# A nanobody against UPF0102 protein E7335_08260: how single side chains shape a predicted interface

The target is UPF0102 protein E7335_08260, from Clostridia.

Target sequence: MNEHYRILTGENVAEEYLVSRGAKVLERNFRTRVGEIDLIVEMNGCIAFVEVKRRSTPRFGRPADAVTPAKRRKIILCAKQYIAMHHITSTRLRFDVVELTPGSINHIPGAFDATGMA

Starting nanobody, with both chains numbered sequentially as shown: QVQLVESGGGLVQAEGSLRLSCLVSGDISSFLAMGWYRQAPGKQREFVARILLGDIPKYADSVRGRFTISKDNSKKTLYLQMGSLQPEDTAVYYCRLDDDSAYWGQGTQVTVSS

The predicted pose of the binder on its target:
């Protein structure tokens, strides 16, 4: 049949948004024993590991505050596993957040990084 | 509970125009997506247009440039402005909203005569 009847999720909306802005989807719902990554895309010469968050109200603050330190660690560990599986050695890497609130989509490129993570 | 009521369908000559409306029972600013699908006799239901959260429109290639999707939050209404209509646009048109579930209207018939 066809994908026309699939129930849209926050991840699907974030994907459509990023693709409309030039992203190429590499992986959806990448899961490991330690966690999962909602969306992995290639855009602007780098691989972005994307966390999708749906909220009832807009949030103001630092982009890094959108994802807890514990969640960041899990995402980083999952990303390392993806990188190893796909033999990625020279491509730039980035951790993004896409926030969905009523009436808006906010893409936060480089919302956090692996610097200082133990 | 979400309810959808389409209107605006009918019989129109080729090259004509129609505007479809979909009245929604809730606040339409909160949905992940809203859109229009159509089903011609003997064919599968197909995507026509949708507007994503953040007012980002997307169109099927077959209607791009001829159809415009829009919404009016104050009237709780989703619209499809259809121009340059052709006989192959003949179908039942369905309103759809997405928010963790899919919600469908009952459909409105559009018939384009030559």
């Amino acid at each position: 049949m066809n994908e026309h009847y699939r129930i849209l999720t926050g991840e699907n909306v974030a994907e459509e948004y990023l693709v409309s802005r030039g992203a190429k989807v590499l992986e959806r719902n990448f899961r490991t024993r330690v966690g999962e990554i909602d969306l992995i895309v290639e855009m602007n010469g780098c691989i972005a590991f994307v966390e999708v968050k749906r909220r009832s109200t807009p949030r103001f603050g630092r982009p890094a505050d959108a994802v807890t330190p514990a969640k960041r660690r899990k995402i980083i560990l999952c990303a390392k596993q993806y990188i190893a599986m796909h033999h990625i050695t020279s491509t730039r890497l980035r951790f993004d957040v896409v926030e969905l609130t009523p009436g808006s989509i906010n893409h936060i490129p480089g919302a956090f990084d692996a610097t200082g993570m133990a | 509970q979400v309810q959808l009521v389409e209107s605006g369908g009918g019989l129109v000559q080729a090259e004509g125009s129609l505007r479809l409306s979909c009245l929604v029972s809730g606040d339409i600013s909160s949905f992940l997506a809203m859109g229009w699908y159509r089903q011609a006799p003997g064919k599968q239901r197909e995507f026509v247009a949708r507007i994503l959260l953040g007012d980002i429109p997307k169109y099927a290639d077959s209607v791009r440039g001829r159809f415009t999707i829009s919404k009016d939050n104050s009237k709780k209404t989703l619209y499809l402005q259809m121009g340059s209509l052709q006989p192959e646009d003949t179908a039942v048109y369905y309103c759809r909203l997405d928010d963790d579930s899919a919600y469908w209207g009952q459909g409105t018939q559009v018939t384009v005569s030559s």

The structures and the binding outcomes described here all come from a prediction model; none was measured in a laboratory.

## CDR1 and CDR2 on the target's first helix

The first variant carries two edits, Leu32Phe in CDR1 and Ser101His in CDR3. It is expected to be a much weaker binder than the starting design, which remains the working design. Leu32 sits against the target's Thr9, Gly10, Val13 and Arg54, while Ser101 only grazes the target's Ile7. In the variant, neither Phe32 nor His101 can be placed with confidence. Phenylalanine is bulkier than leucine and may not fit the same space, but with two edits made together the loss cannot be assigned to either one.

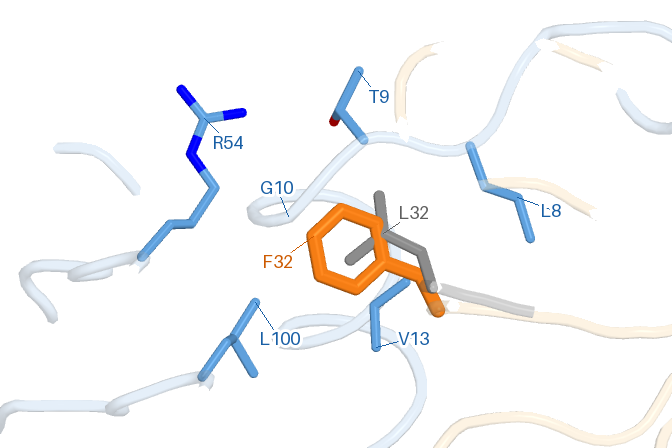
Close-up of Leu32Phe near the target's Leu8, Thr9, Gly10, Val13, Arg54 and Leu100, with the old side chain in gray, the new one in orange and the target's residues in blue. Only one of the repeated predictions is pictured each time, with dashes for its possible hydrogen bonds; the text counts only contacts that most of the models share.

The next variant has one edit, Ser29Pro, also in CDR1. It comes out behind in the prediction, and the working design is unchanged. Ser29 meets the target through its backbone, which hydrogen-bonds with the backbone of the target's Gly103. Pro29 has no reliable placement, so its new contacts are unknown. Proline's ring stiffens the chain, and that probably suits this stretch of the loop poorly.

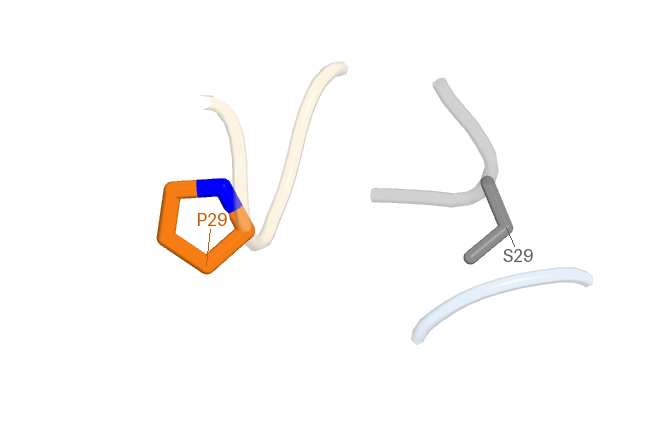
Close-up of Ser29Pro, laid onto the earlier design's pose, with no target residue close enough to be drawn.

The edit Leu52Ile moves to CDR2, at a position facing the target's first helix. This variant is expected to be a stronger binder, so it becomes the working design. Leu52 touches only the target's Glu16, whereas Ile52 reaches Val13, Glu16 and Tyr17. The two side chains are equally large and equally greasy; they differ only in where they branch. The likely reason for the gain is that isoleucine's shape lets it cover more of the helix.

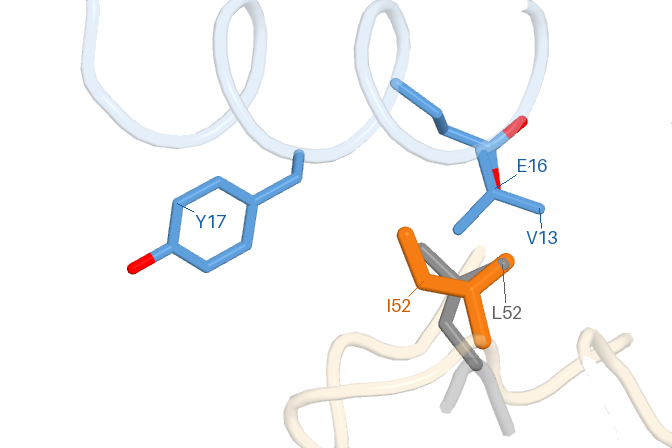
Close-up of Leu52Ile near the target's Val13, Glu16 and Tyr17.

Leu32Phe now returns as a single edit, on the design that carries Ile52. The prediction puts this variant far behind, and the working design stays as it is. Leu32 still rests on the target's Thr9, Gly10, Val13 and Arg54, and Phe32 again lacks a trustworthy position. With no second edit present, phenylalanine alone is enough for a large predicted loss here. Its extra bulk is the plainest explanation, though the uncertain placement keeps that an inference.

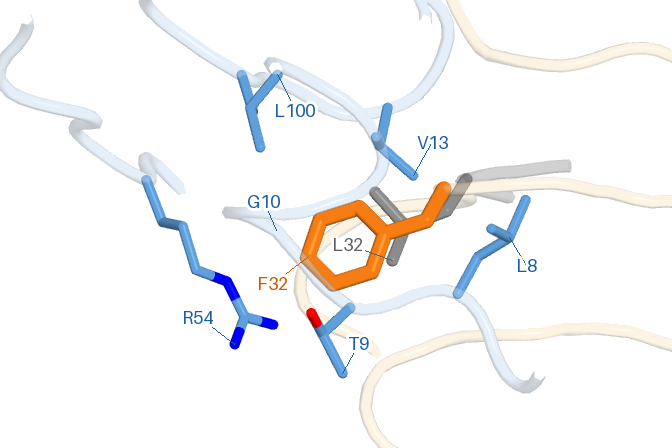
Close-up of Leu32Phe near the target's Leu8, Thr9, Gly10, Val13, Arg54 and Leu100.

Ser30Ala, the next edit, trims a small polar side chain in CDR1 to a smaller, nonpolar one. The variant is predicted to bind about as well as the working design, which is kept. Ser30 leans on the target's Pro102; Ala30 has only slight contact with Arg54, Pro102 and Gly103. Elsewhere, the binder's Leu53 picks up the target's Ser104, and its Tyr37 loses the target's His4. The serine side chain probably contributes little, so removing it changes little.

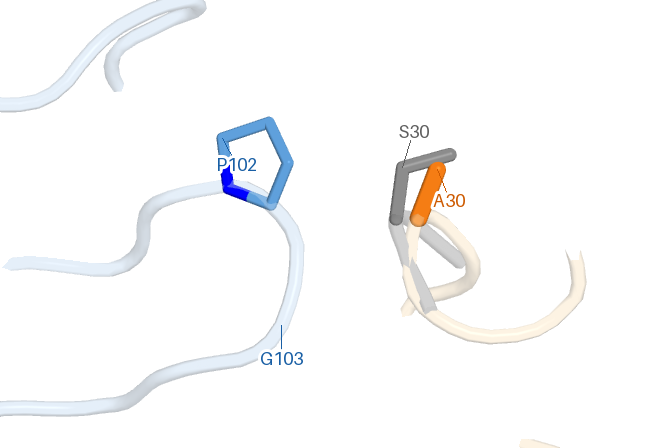
Close-up of Ser30Ala near the target's Pro102 and Gly103.

## CDR3 at the target's Arg54, and CDR2 again

Asp99Gln replaces an acidic side chain in CDR3 with a neutral, polar one. The variant comes out ahead in the prediction and becomes the working design. This may surprise, because Asp99 forms a salt bridge with the target's Arg54 and Gln99 makes only light contact with it. The binder's neighboring Asp100 still pairs with that arginine, however, so a second acid may be unnecessary. Other contacts shift too: the backbone of Ser30 now hydrogen-bonds to Arg54 and Leu53 gains Ser104, while Ser29 gives up its backbone bond with Gly103.

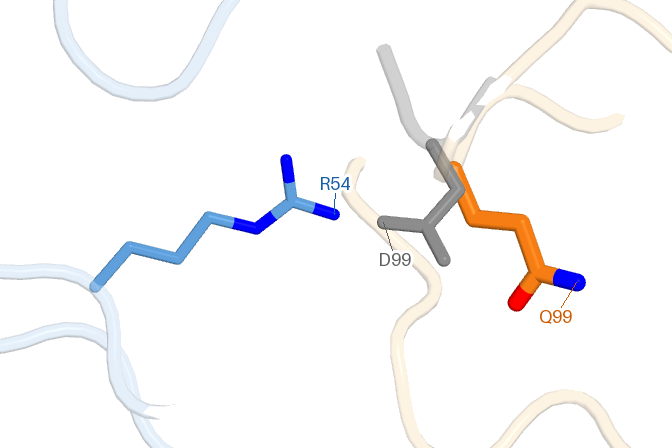
Close-up of Asp99Gln near the target's Arg54.

Back in CDR2, the edit is Ile52Lys. This variant is expected to be a far weaker binder, and the working design stands. Ile52 covers the target's Val13, Glu16 and Tyr17; Lys52 cannot be placed with confidence. Opposite charges might seem to favor lysine beside Glu16, but the binder's Arg50 already forms a salt bridge there. A charged chain is probably a poor replacement for a greasy one that also has Val13 and Tyr17 to cover.

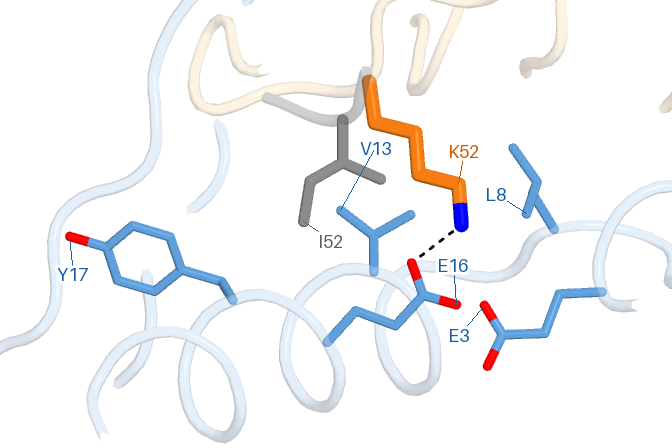
Close-up of Ile52Lys near the target's Glu3, Leu8, Val13, Glu16 and Tyr17.

## CDR1 edited together with CDR2 or CDR3

The next variant pairs Leu32Tyr in CDR1 with Ile56Val in CDR2. Its predicted binding is much weaker, so neither edit is carried forward. Tyr32 touches the target's Val13, Arg54 and Leu100 and hydrogen-bonds to Arg54, but it gives up Leu32's contacts with Thr9 and Gly10. Ile56 rests on Tyr17, while Val56 sits on Ser20 instead. Leu53 gains Val13, and the backbone of Ser30 loses its hydrogen bond to Arg54. Tyrosine is larger and more polar than leucine, which may disturb this site, but the pair does not show which edit does the harm.

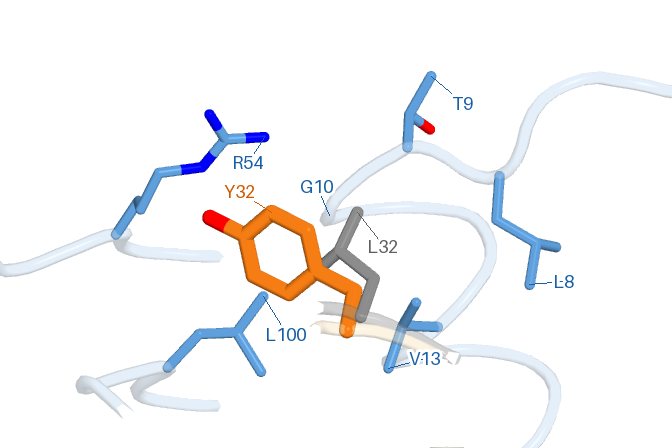
Close-up of Leu32Tyr near the target's Leu8, Thr9, Gly10, Val13, Arg54 and Leu100.

Leu32Tyr appears again, this time with Asp100Asn in CDR3. The variant falls far behind the working design in the prediction, and nothing is kept. Tyr32 now holds Thr9, Gly10 and Val13 but not Arg54. Asp100 had a salt bridge with Arg54; Asn100 has no lasting contact with the target. Asparagine carries no charge and so cannot replace that salt bridge, which may account for part of the loss. Ser29 regains its backbone bond with Gly103 and Leu53 gains Val13, while the backbone bond from Ser30 to Arg54 disappears. The shares of the two edits remain unknown.

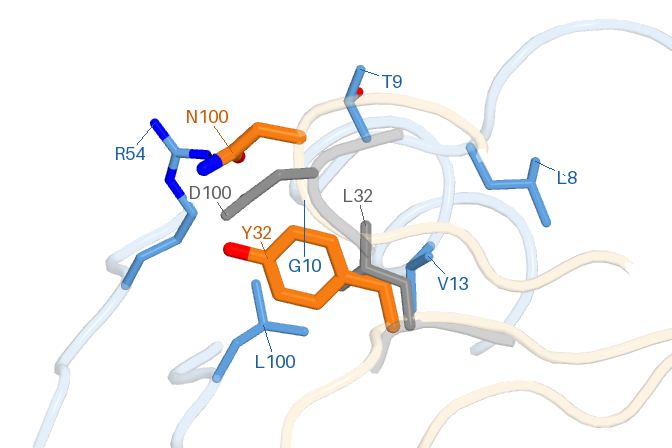
Close-up of Leu32Tyr and Asp100Asn near the target's Leu8, Thr9, Gly10, Val13, Arg54 and Leu100.

Another pair follows: Ser30Asn in CDR1 and Ile56Val in CDR2. This variant is expected to bind more strongly, and both edits enter the working design. Asn30 keeps the hydrogen bond from its backbone to Arg54, so that contact is no different from serine's. Val56 touches both Tyr17 and Ser20, where Ile56 touched only Tyr17; the smaller side chain may simply settle better between them. There are losses as well, since Tyr37 leaves the target's Tyr5 and Arg96 gives up a hydrogen bond to that residue's backbone. The gain belongs to the pair, as neither edit is tested alone.

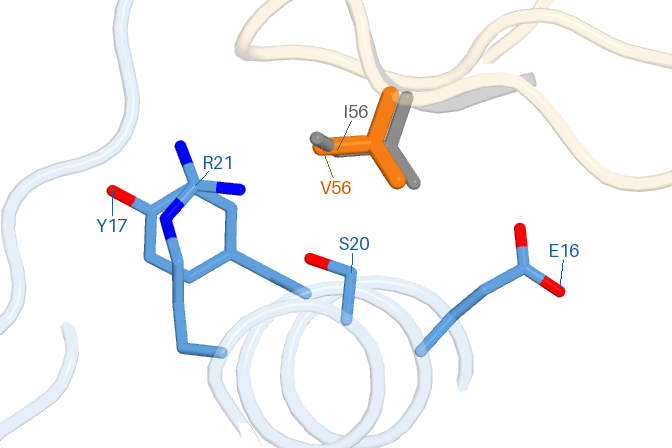
Close-up of Ile56Val near the target's Glu16, Tyr17, Ser20 and Arg21.

## The CDR2 face on the helix

Ile52Leu restores the residue that the starting design had at this position. The variant is predicted to be a much weaker binder, and isoleucine stays. Leu52 again touches only Glu16, losing Val13 and Tyr17. Some contacts appear elsewhere: Ser29 meets Pro102, Leu32 meets Leu8, and the side chain of Tyr37 hydrogen-bonds to the backbone of His4. These do not seem to make up for the narrower cover on the helix.

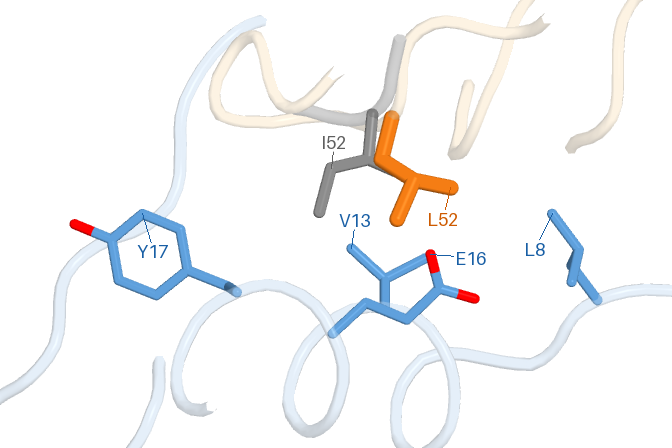
Close-up of Ile52Leu near the target's Leu8, Val13, Glu16 and Tyr17.

Arg50Ile swaps a long, positively charged side chain for a greasy one. In the prediction this variant comes out far behind, and the working design is retained. Arg50 does two jobs, lying against the target's Leu8 and forming a salt bridge with Glu16. The position of Ile50 is too uncertain to describe. Isoleucine has no charge to offer Glu16, which is the likeliest source of the loss.

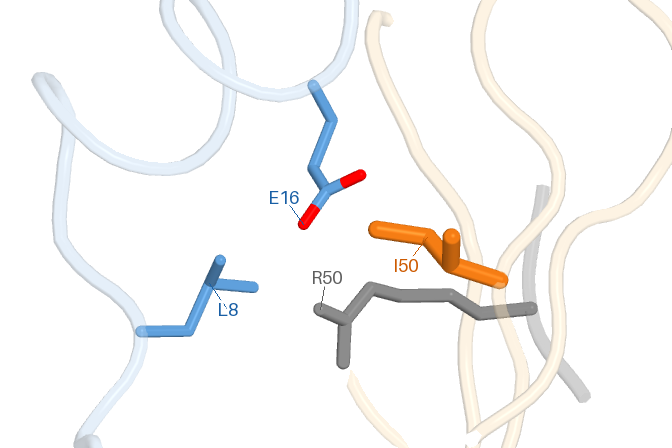
Close-up of Arg50Ile near the target's Leu8 and Glu16.

Gly54Asp adds a charged side chain where the binder had none. A much weaker binder is expected, and glycine remains. Gly54 makes only faint contact with the target's Tyr17 and Ile105, and Asp54 has no dependable placement. The added bulk and charge may be unwelcome so close to the target, but the contacts themselves do not explain why the loss is so large.

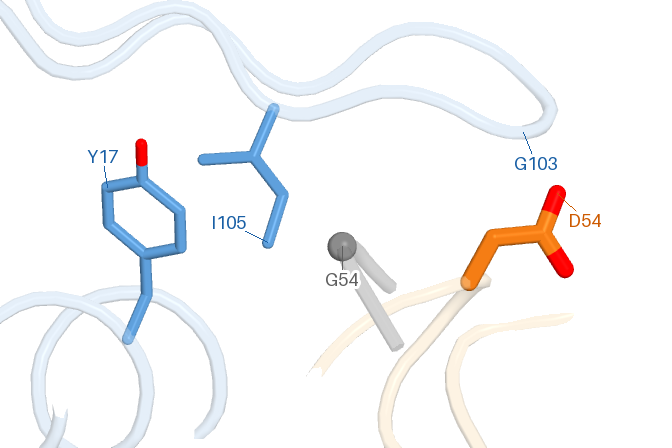
Close-up of Gly54Asp near the target's Tyr17, Gly103 and Ile105.

Two CDR2 edits now come together, Arg50Ile and Ile52Leu. The combination is predicted to bind far more weakly than the working design, which is unchanged. Ile50 has no more than a passing contact with His4, so both the salt bridge to Glu16 and the contact with Leu8 are gone. Leu52 is once more limited to Glu16. Phe47 gains His4, an apparently minor compensation. The result agrees with what each edit does alone, and the likely cause is the loss of both charge pairing and greasy cover.

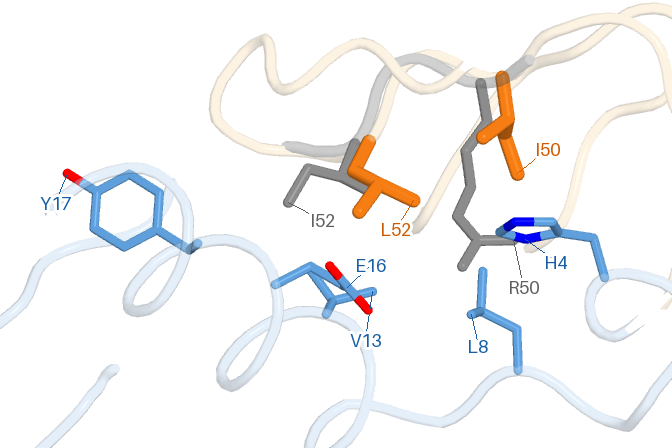
Close-up of Ile52Leu and Arg50Ile near the target's His4, Leu8, Val13, Glu16 and Tyr17.

## All three loops around the helix and Arg54

This variant joins Asn30Asp in CDR1 to Arg96Ala in CDR3. It is expected to be a far weaker binder, and neither edit is adopted. Asp30 keeps the backbone hydrogen bond to Arg54. The side chain of Arg96 had hydrogen-bonded to the backbone of the target's Arg6, and Ala96 has no steady contact at all. Alanine is too short and nonpolar to replace that bond, a plausible part of the cause. Ser29 regains its backbone bond with Gly103, but Val56 loses Tyr17. The two edits are not separated, so the blame stays shared.

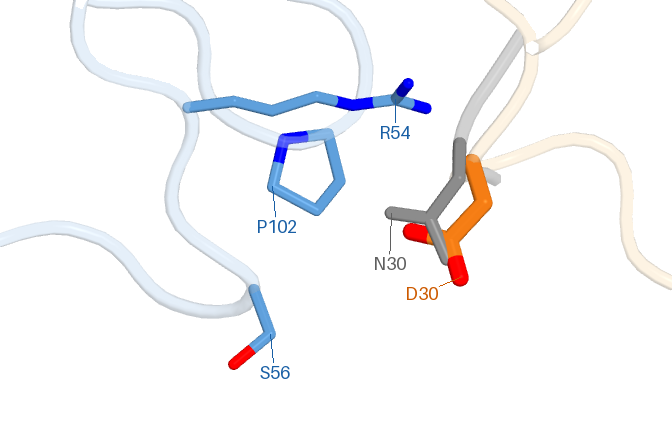
Close-up of Asn30Asp near the target's Arg54, Ser56 and Pro102.

Ile52His puts a polar, aromatic ring on the helix-facing position. The variant lands far behind in the prediction, and isoleucine is kept. His52 touches the same three residues as Ile52: Val13, Glu16 and Tyr17. The contacts at this position therefore do not explain the result, although a polar ring may be a poorer partner for the greasy parts of that surface. Further away, Arg96 loses its bond to the backbone of Arg6 and Asp98 loses Leu8. Ser29 gains Pro102, the Tyr37 side chain bonds to the backbone of His4, and the backbone of Arg45 bonds to Tyr5.

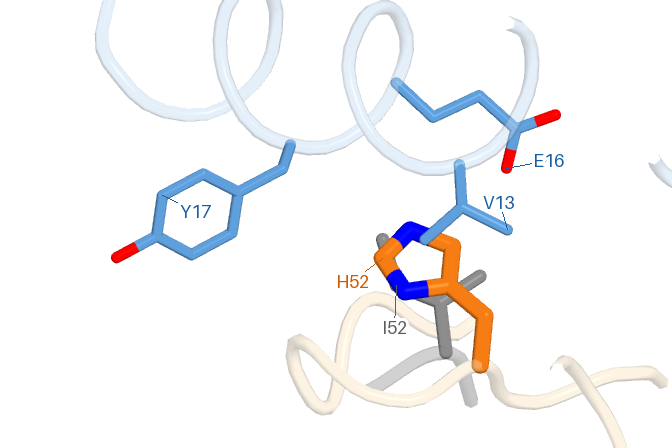
Close-up of Ile52His near the target's Val13, Glu16 and Tyr17.

Val56Ala shortens a CDR2 side chain that lies on the target's Tyr17 and Ser20. Much weaker binding is predicted, and valine stays in the working design. Ala56 cannot be placed reliably. Alanine is smaller than valine and probably leaves part of this surface uncovered.

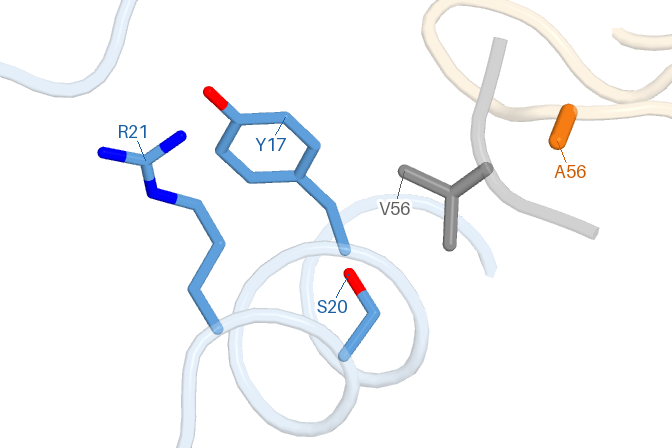
Close-up of Val56Ala near the target's Tyr17, Ser20 and Arg21.

The overall best is therefore the design carrying Ser30Asn, Leu52Ile, Ile56Val and Asp99Gln. It is expected to be a far stronger binder than the starting nanobody, and its modelled interface is held with moderate confidence.

Final sequence: QVQLVESGGGLVQAEGSLRLSCLVSGDISNFLAMGWYRQAPGKQREFVARIILGDVPKYADSVRGRFTISKDNSKKTLYLQMGSLQPEDTAVYYCRLDQDSAYWGQGTQVTVSS

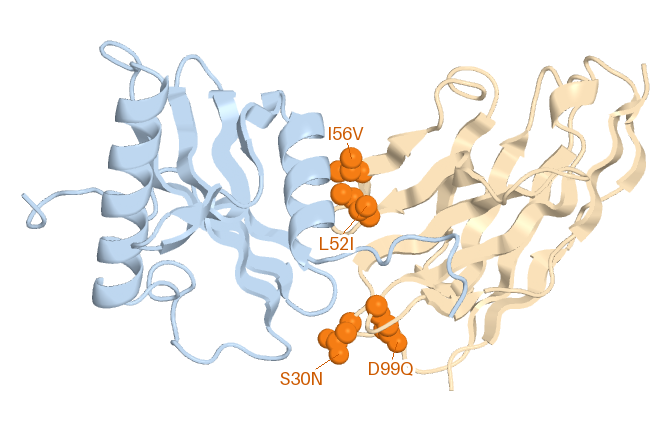
The whole final complex, with the target in pale blue, the binder in pale orange and the side chains that differ from the start as orange spheres.

## What this target wants from a binder

The predictions favor a binder whose CDR2 lies snugly on the target's first helix. Position 52 is the clearest case: isoleucine, covering Val13, Glu16 and Tyr17, is preferred to leucine, lysine and histidine, each tested alone. Position 50 favors arginine, which pairs with Glu16 and lies on Leu8. At position 56, a mid-sized greasy side chain looks best. Alanine alone does badly, while valine's advantage over isoleucine was seen only alongside Ser30Asn. Position 54 favors glycine over aspartate.

In CDR1, position 32 favors leucine against Thr9, Val13 and Arg54. Phenylalanine alone is predicted to be much worse, and tyrosine fails in both pairs that include it. Proline is best avoided at position 29. Position 30 tolerates alanine in place of serine, and asparagine is accepted in a successful pair; aspartate is doubtful, having been tried only with Arg96Ala.

In CDR3, glutamine is favored over aspartate at position 99, even at the cost of a salt bridge. Keeping Asp100 and Arg96 looks prudent, but each was changed only together with another edit. The broader lesson is that matching charge to Glu16 and fitting greasy side chains closely to the helix matter more, in these predictions, than adding bulk, charge or extra contacts elsewhere.